# Mutating a helical minibinder against a Eubacteriales regulator

This site asks a binder to cover a long, greasy helical surface while accommodating the lysines and glutamates along its edges. The target is a predicted transcriptional regulator from Eubacteriales, possibly a single domain of it, and the binder has 78 residues. All structures and outcomes here are computed, not measured.

Target sequence: MEELLLSESEYKLMNIIWDNAPIESGKLVKLCEANLTWKKSTTYTMLKRLCTKNIVTNKDSVVEYVIPREKVQKVESKHLIDRSFGGSLPAFVSAFLGGSKITEGEADELIELIEKYKNNNER

Starting binder: SELERDWQRIRRALLKLLVAVESGVEFDLQDYKEMVREILRIADKMEKKLEEYSPERQRKIIEAKKFFESFLSFLENN

Predicted starting complex, target first:
Amino acid sequence: MEELLLSESEYKLMNIIWDNAPIESGKLVKLCEANLTWKKSTTYTMLKRLCTKNIVTNKDSVVEYVIPREKVQKVESKHLIDRSFGGSLPAFVSAFLGGSKITEGEADELIELIEKYKNNNER
Amino acid sequence: SELERDWQRIRRALLKLLVAVESGVEFDLQDYKEMVREILRIADKMEKKLEEYSPERQRKIIEAKKFFESFLSFLENN
């Protein structure tokens, strides 16, 4: 999912695509010119890059997104969290708990947490 | 007792955050922030009665506060 860590330019294009798709590629070029001051060639180069990453499709000159905005945001959140803790969270929690076992009640709560957010992610 | 209940509460909050970070499930940034805020809220409550905890638990409460205050500050600046 590292491919979903979009550059600033990729984000600018995706915001237009998320707001307007399905959209004809010529119309997308005009929106990018009006809103981003992008040349036609810039728009097509960026669009091809996103297609290569399987984030959007451009079929018969109709552009659609494959990856919704929410998915991109969650990947960025995960990346930020990984950088913030630097891999130190498991060591900290392990040291804090002192090797004590997870209770059945605690395990049930953790399972419910995972299921709640798994369902939200599959929307 | 209240002390032991709060100890179990912070234990569960830490496990919750660890699972959220280490699982393959994608949480949004606000969810992560809320989990860290909960840990700090519990730690702040426990700190009001810090001297009632064992020396080992006192050290762990202080360490948790410092550890997660640093991370929350980083998260809120992004």
């Amino acid at each position: 999912m590292e491919e979903l860590l979009l550059s600033e330019s990729e984000y600018k294009l995706m915001n237009i695509i998320w707001d307007n798709a399905p959209i004809e590629s010529g119309k997308l070029v005009k929106l990018c010119e009006a809103n981003l001051t992008w040349k036609k060639s810039t728009t097509y180069t960026m669009l091809k890059r996103l297609c290569t990453k399987n984030i959007v499709t451009n079929k018969d000159s109709v552009v659609e997104y494959v990856i919704p905005r929410e998915k991109v945001q969650k990947v960025e959140s995960k990346h930020l969290i990984d950088r913030s803790f630097g891999g130190s969270l498991p060591a900290f929690v392990s040291a804090f708990l002192g090797g004590s076992k997870i209770t059945e009640g605690e395990a049930d709560e953790l399972i419910e947490l995972i299921e709640k957010y798994k369902n939200n992610n599959e929307r | 007792s209240e002390l032991e209940r709060d100890w179990q509460r912070i234990r569960r909050a830490l496990l919750k955050l660890l699972v959220a970070v280490e699982s393959g499930v994608e949480f949004d940034l606000q969810d992560y922030k809320e989990m860290v805020r909960e840990i700090l809220r519990i730690a702040d409550k426990m700190e009001k009665k810090l001297e009632e905890y064992s020396p080992e638990r006192q050290r762990k409460i202080i360490e948790a506060k410092k550890f997660f205050e640093s991370f929350l500050s980083f998260l809120e600046n992004n």

Each step mutates the parent, meaning the best binder so far.

## A20L + D28M

A20L + D28M is predicted to strengthen binding and becomes the parent. In helix 1, Ala20 has no steady contact, whereas leucine reaches target Leu113 and Tyr117. In the following loop, Asp28 only grazes the target, while methionine lies against its Gln73 and Lys74. Either added nonpolar surface could be responsible.

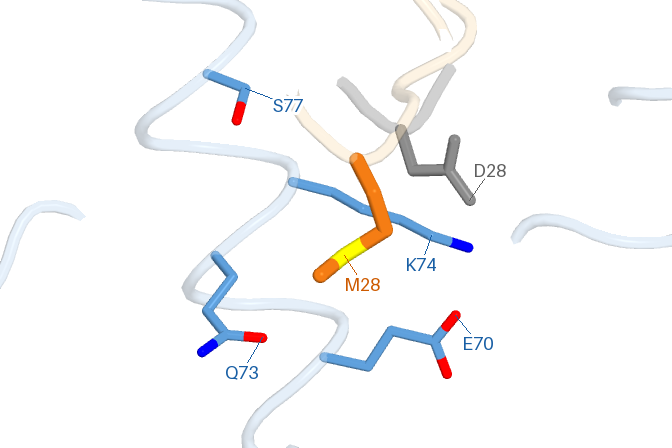
D28M near target Glu70, Gln73, Lys74 and Ser77, with the old side chain gray, the new one orange and target residues blue. Throughout, dashed lines are the polar contacts of just the one model drawn; some don't hold up in repeat predictions, and the text doesn't count them.

## E22D

E22D is predicted to be neutral, so the parent stays. Glu22 in helix 1 merely brushes target Gly86 and Pro90, and the shorter aspartate makes no lasting contact. There seems little here to lose.

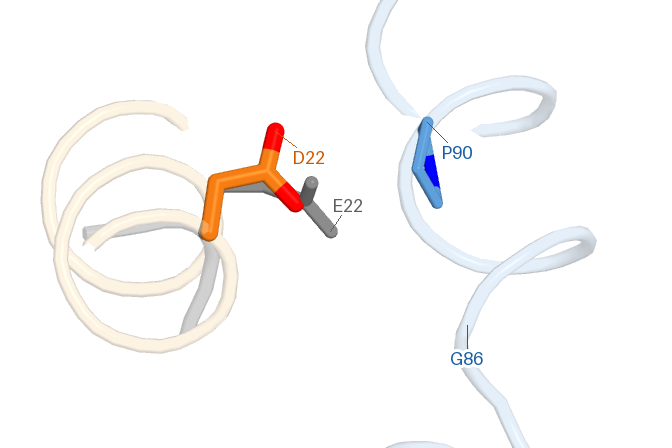
E22D near target Gly86 and Pro90.

## Y32W + E63V

With Y32W + E63V, predicted affinity is lower, and the pair is dropped. Tyr32 in helix 2 touches target Ser77 and Ile81; the bulkier tryptophan keeps only Ile81. Val63 in helix 3 meets target Phe92 more firmly than glutamate does, but any benefit is apparently outweighed.

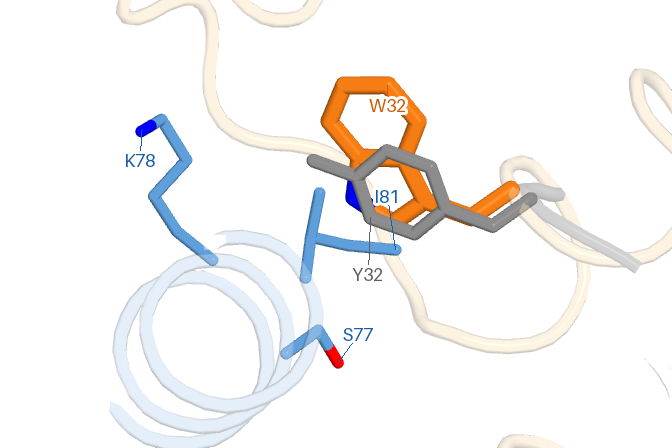
Y32W near target Ser77, Lys78 and Ile81.

## L14M + F27L

L14M + F27L is predicted to be beneficial and is carried forward. In helix 1, methionine extends Leu14's contact with target Phe96 to Phe92 and Val93, plausibly because a flexible chain fits between the rings. Loop residue 27 rests on target Tyr117 before and after. Their contributions cannot be separated.

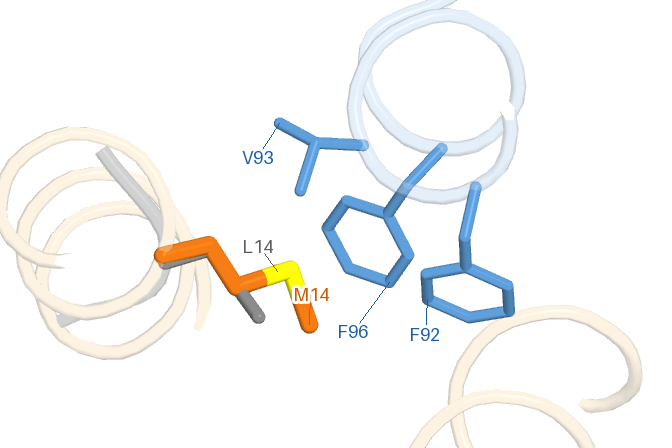
L14M near target Phe92, Val93 and Phe96.

## F67L

F67L is predicted to weaken binding and is not kept. Phe67 in helix 3 spans target Ser88, Leu89 and Phe92, while leucine reaches only Phe92. The smaller side chain probably leaves this patch underfilled.

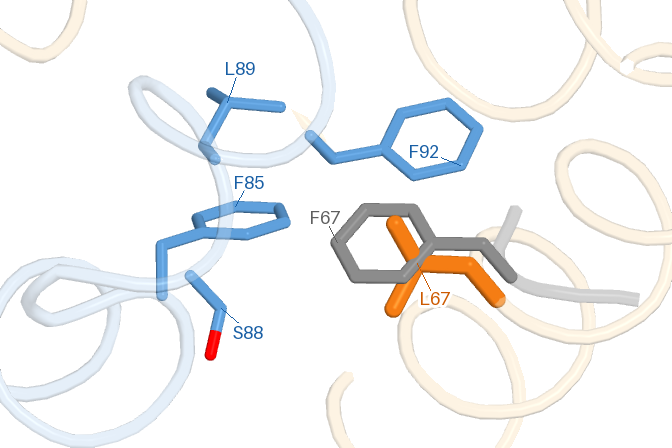
F67L near target Phe85, Ser88, Leu89 and Phe92.

## F71M

Predicted affinity is higher with F71M, which joins the parent. Phe71 in helix 3 touches target Ile81, Phe85 and Leu89, and methionine retains just Phe85. Elsewhere, binder Val21 regains a backbone hydrogen bond to target Lys78, and binder Glu26 returns to target Val75. Removing the rigid ring may let the surrounding interface settle.

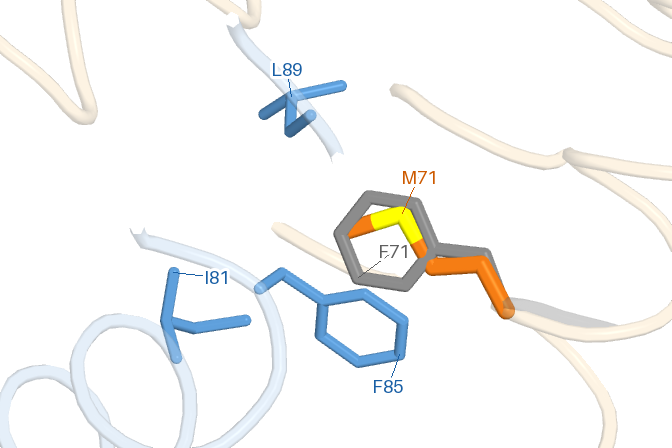
F71M near target Ile81, Phe85 and Leu89.

## Y32F + A64I

Y32F + A64I is predicted to be deleterious and is discarded. Without its hydroxyl, residue 32 loses target Ser77, as tryptophan does. Ile64 in helix 3 touches the same target Phe92 and Phe96 as alanine, while binder Ile10 and Met14 lose Phe96 and Phe92, respectively. Crowding is possible, though neither mutation is tested alone.

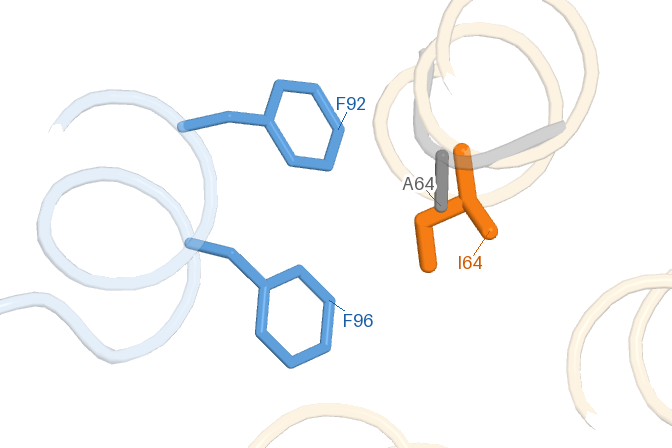
A64I near target Phe92 and Phe96.

## K33I

K33I leaves predicted affinity about the same and is not adopted. Neither side chain at this helix 2 position makes steady contact with the target, which probably explains the indifference.

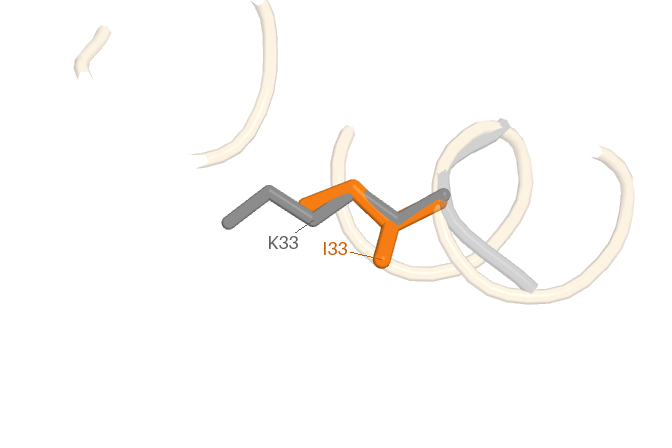
K33I, with no target residue close enough to be drawn.

## E26D + M28L

E26D + M28L is predicted to weaken binding sharply, and the parent stands. Asp26 in the loop keeps the salt bridge to target Lys71 and contact with Lys74, but loses Val75, Lys78 and a backbone hydrogen bond to Asn121. Leu28 holds target Lys74 but gives up Glu70 and Gln73. Both replacements shorten the loop's reach, a likely cause.

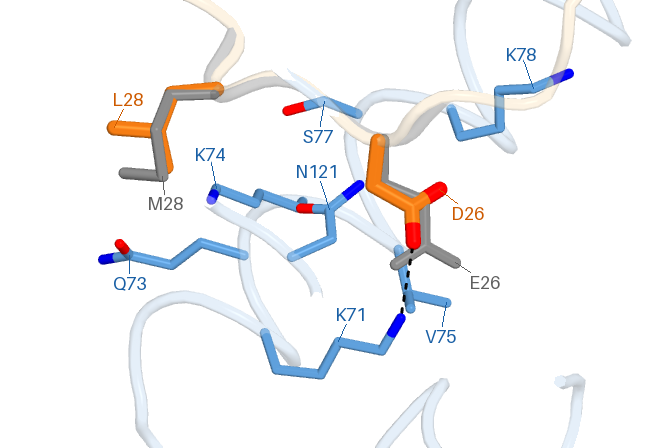
E26D + M28L near target Lys71, Gln73, Lys74, Val75, Lys78 and Asn121.

## V19I + M71F

With V19I + M71F, predicted affinity is far lower, and neither is kept. Ile19 in helix 1 touches target Leu110 and Ile114, just as valine does. Restored Phe71 adds target Leu89, but the binder's Val21 hydrogen bond and Glu26 contact gained with F71M disappear. This fits a preference for methionine, although Ile19 may add to the cost.

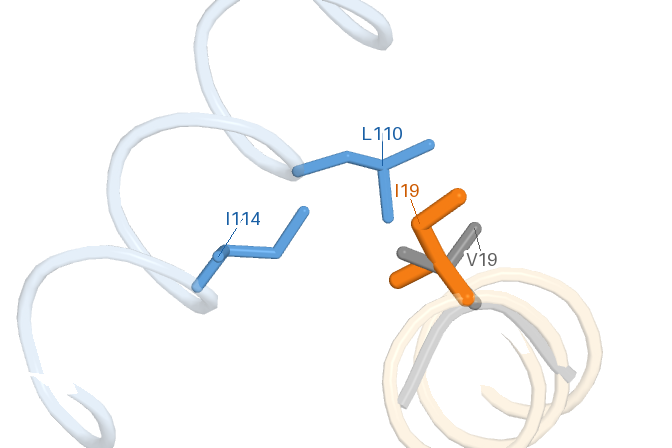
V19I near target Leu110 and Ile114.

## L20A + L27F

L20A + L27F, a double reversion, is predicted to be deleterious and is set aside. Ala20 keeps target Tyr117 but no longer reaches Leu113, while Phe27 sits on Tyr117 as leucine does. Binder Leu15 also loses target Leu97 and Ile102. The leucines may seat helix 1 better, but their shares are unknown.

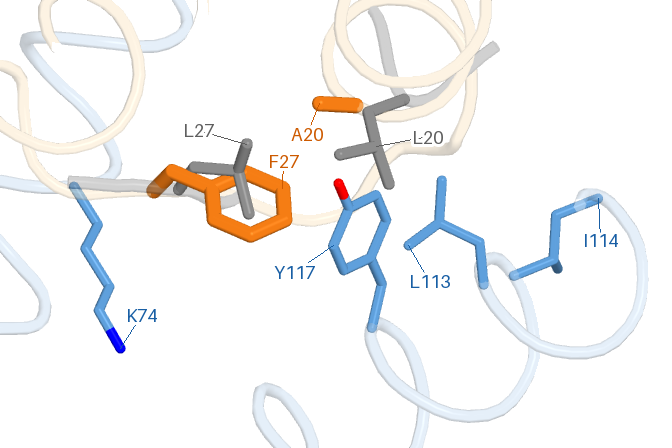
L20A + L27F near target Lys74, Leu113, Ile114 and Tyr117.

## K16M + L17I

K16M + L17I is predicted to weaken binding, so the parent is unchanged. In helix 1, Met16 keeps target Leu113 but loses lysine's salt bridge to Glu109 and contact with Leu110. Ile17 still touches target Leu89, though binder Leu18 no longer does. Either the missing charge or isoleucine's branching could matter.

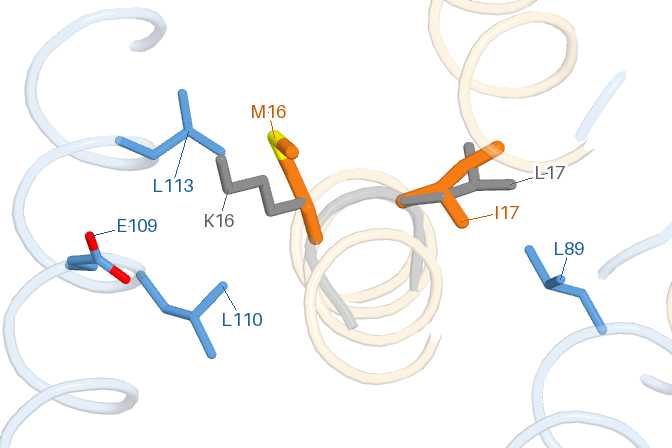
K16M + L17I near target Leu89, Glu109, Leu110 and Leu113.

## L17M + L27G

Predicted affinity is much lower for L17M + L27G, which is dropped. Met17 preserves the contact with target Leu89, but Gly27 only skims the Tyr117 that leucine rests on. Glycine removes nonpolar surface and may loosen the loop, making it the likelier, though unproven, cause.

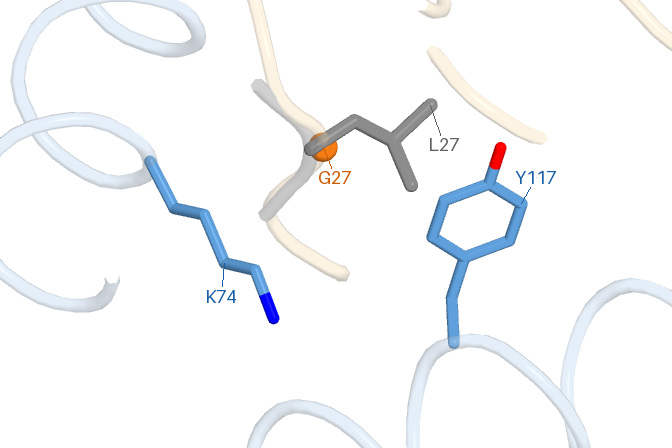
L27G near target Lys74 and Tyr117.

## M14L + M28D

M14L + M28D restores two starting residues and is predicted to be strongly deleterious, so both methionines stay. Leu14 keeps target Val93 and Phe96 but loses Phe92. Asp28 makes no steady contact where methionine covers target Glu70, Gln73 and Lys74, and binder Glu26 slips off target Val75 and Lys78. At least one methionine appears important.

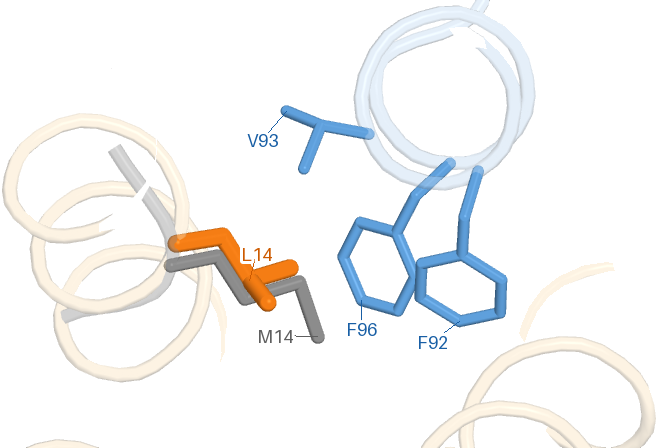
M14L near target Phe92, Val93 and Phe96.

## E26H

E26H is predicted to weaken binding and is not retained. Histidine preserves most of glutamate's contacts and adds target Met1, but loses the salt bridge to Lys71. Since aspartate keeps that bridge while losing other contacts, the position seems to need both charge and length.

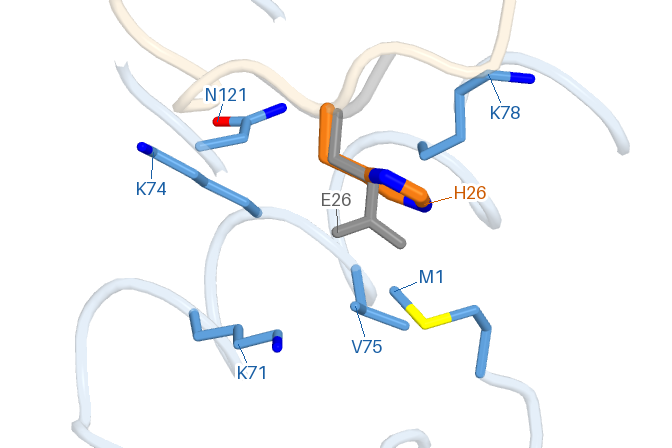
E26H near target Met1, Lys71, Lys74, Val75, Lys78 and Asn121.

## R11V + E63F

R11V + E63F gives far lower predicted affinity and is discarded. Arg11 in helix 1 forms a salt bridge with target Glu106 and a hydrogen bond to the Lys101 backbone. Valine can make neither, though it keeps Leu97 and adds Phe96. Phe63 touches target Phe92 as glutamate does, while binder Met14 loses Phe92 and Val93. Lost polar anchoring and crowding are both plausible.

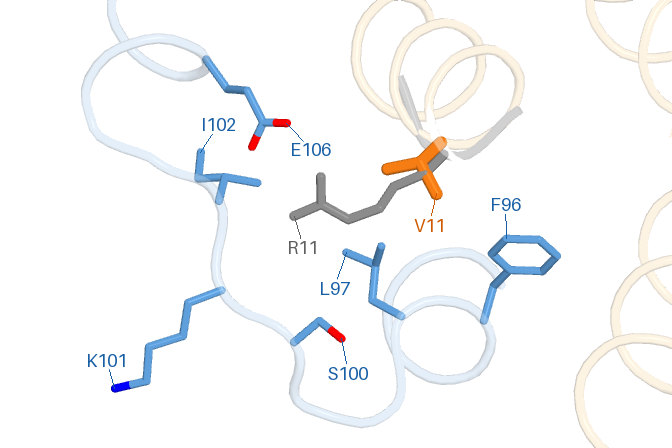
R11V near target Phe96, Leu97, Ser100, Lys101, Ile102 and Glu106.

## F67N

F67N is predicted to be deleterious, leaving the parent in place. Asparagine touches target Phe85 and Phe92 but, like leucine, loses Ser88 and Leu89. With both polar and nonpolar replacements faring worse, the ring's breadth probably matters.

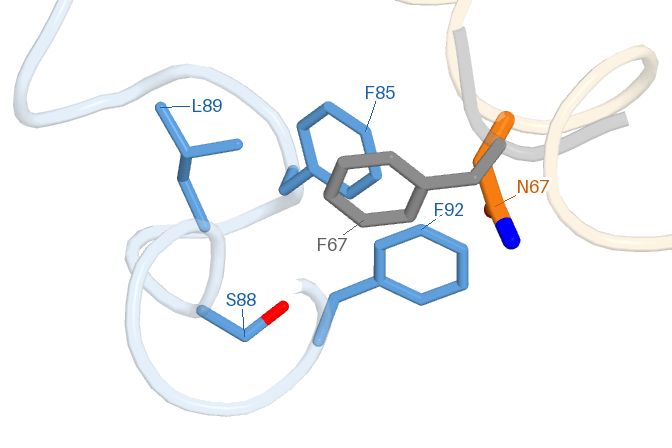
F67N near target Phe85, Ser88, Leu89 and Phe92.

## The resulting binder

The best design carries L14M + A20L + F27L + D28M + F71M. Its predicted affinity is far higher than the starting binder's, and its interface is modelled with confidence.

Final binder: SELERDWQRIRRAMLKLLVLVESGVELMLQDYKEMVREILRIADKMEKKLEEYSPERQRKIIEAKKFFESMLSFLENN

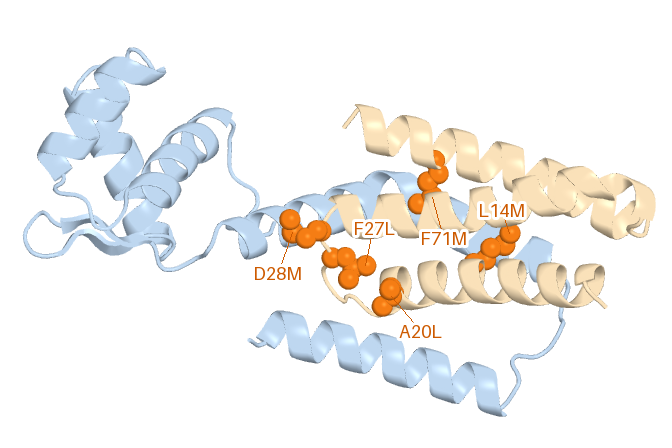
The final complex, with the target pale blue, the binder pale orange and side chains that differ from the start as orange spheres.

## What this target wants

The predictions favor close nonpolar packing from helices 1 and 3. Around target Phe85, Leu89, Phe92 and Phe96, that means a broad aromatic ring at binder position 67, flexible methionine at 71 and probably 14, and perhaps a small residue at 64. Target Leu113 and Tyr117 appear suited to leucines at binder positions 20 and 27.

At the edges, the predictions favor long side chains: binder Glu26 against target Lys71, Met28 along target Glu70, Gln73 and Lys74, and Arg11 and Lys16 opposite target Glu106 and Glu109. Binder Tyr32 seems suited to target Ser77 and Ile81, while the substitutions tried at 22 and 33 make little difference.

The predictions argue against shortening the loop's side chains, removing paired charges, or adding bulk beside target Phe92. Only the preferences at binder positions 26, 67 and 71 are backed by single mutations; the rest are inferred from pairs.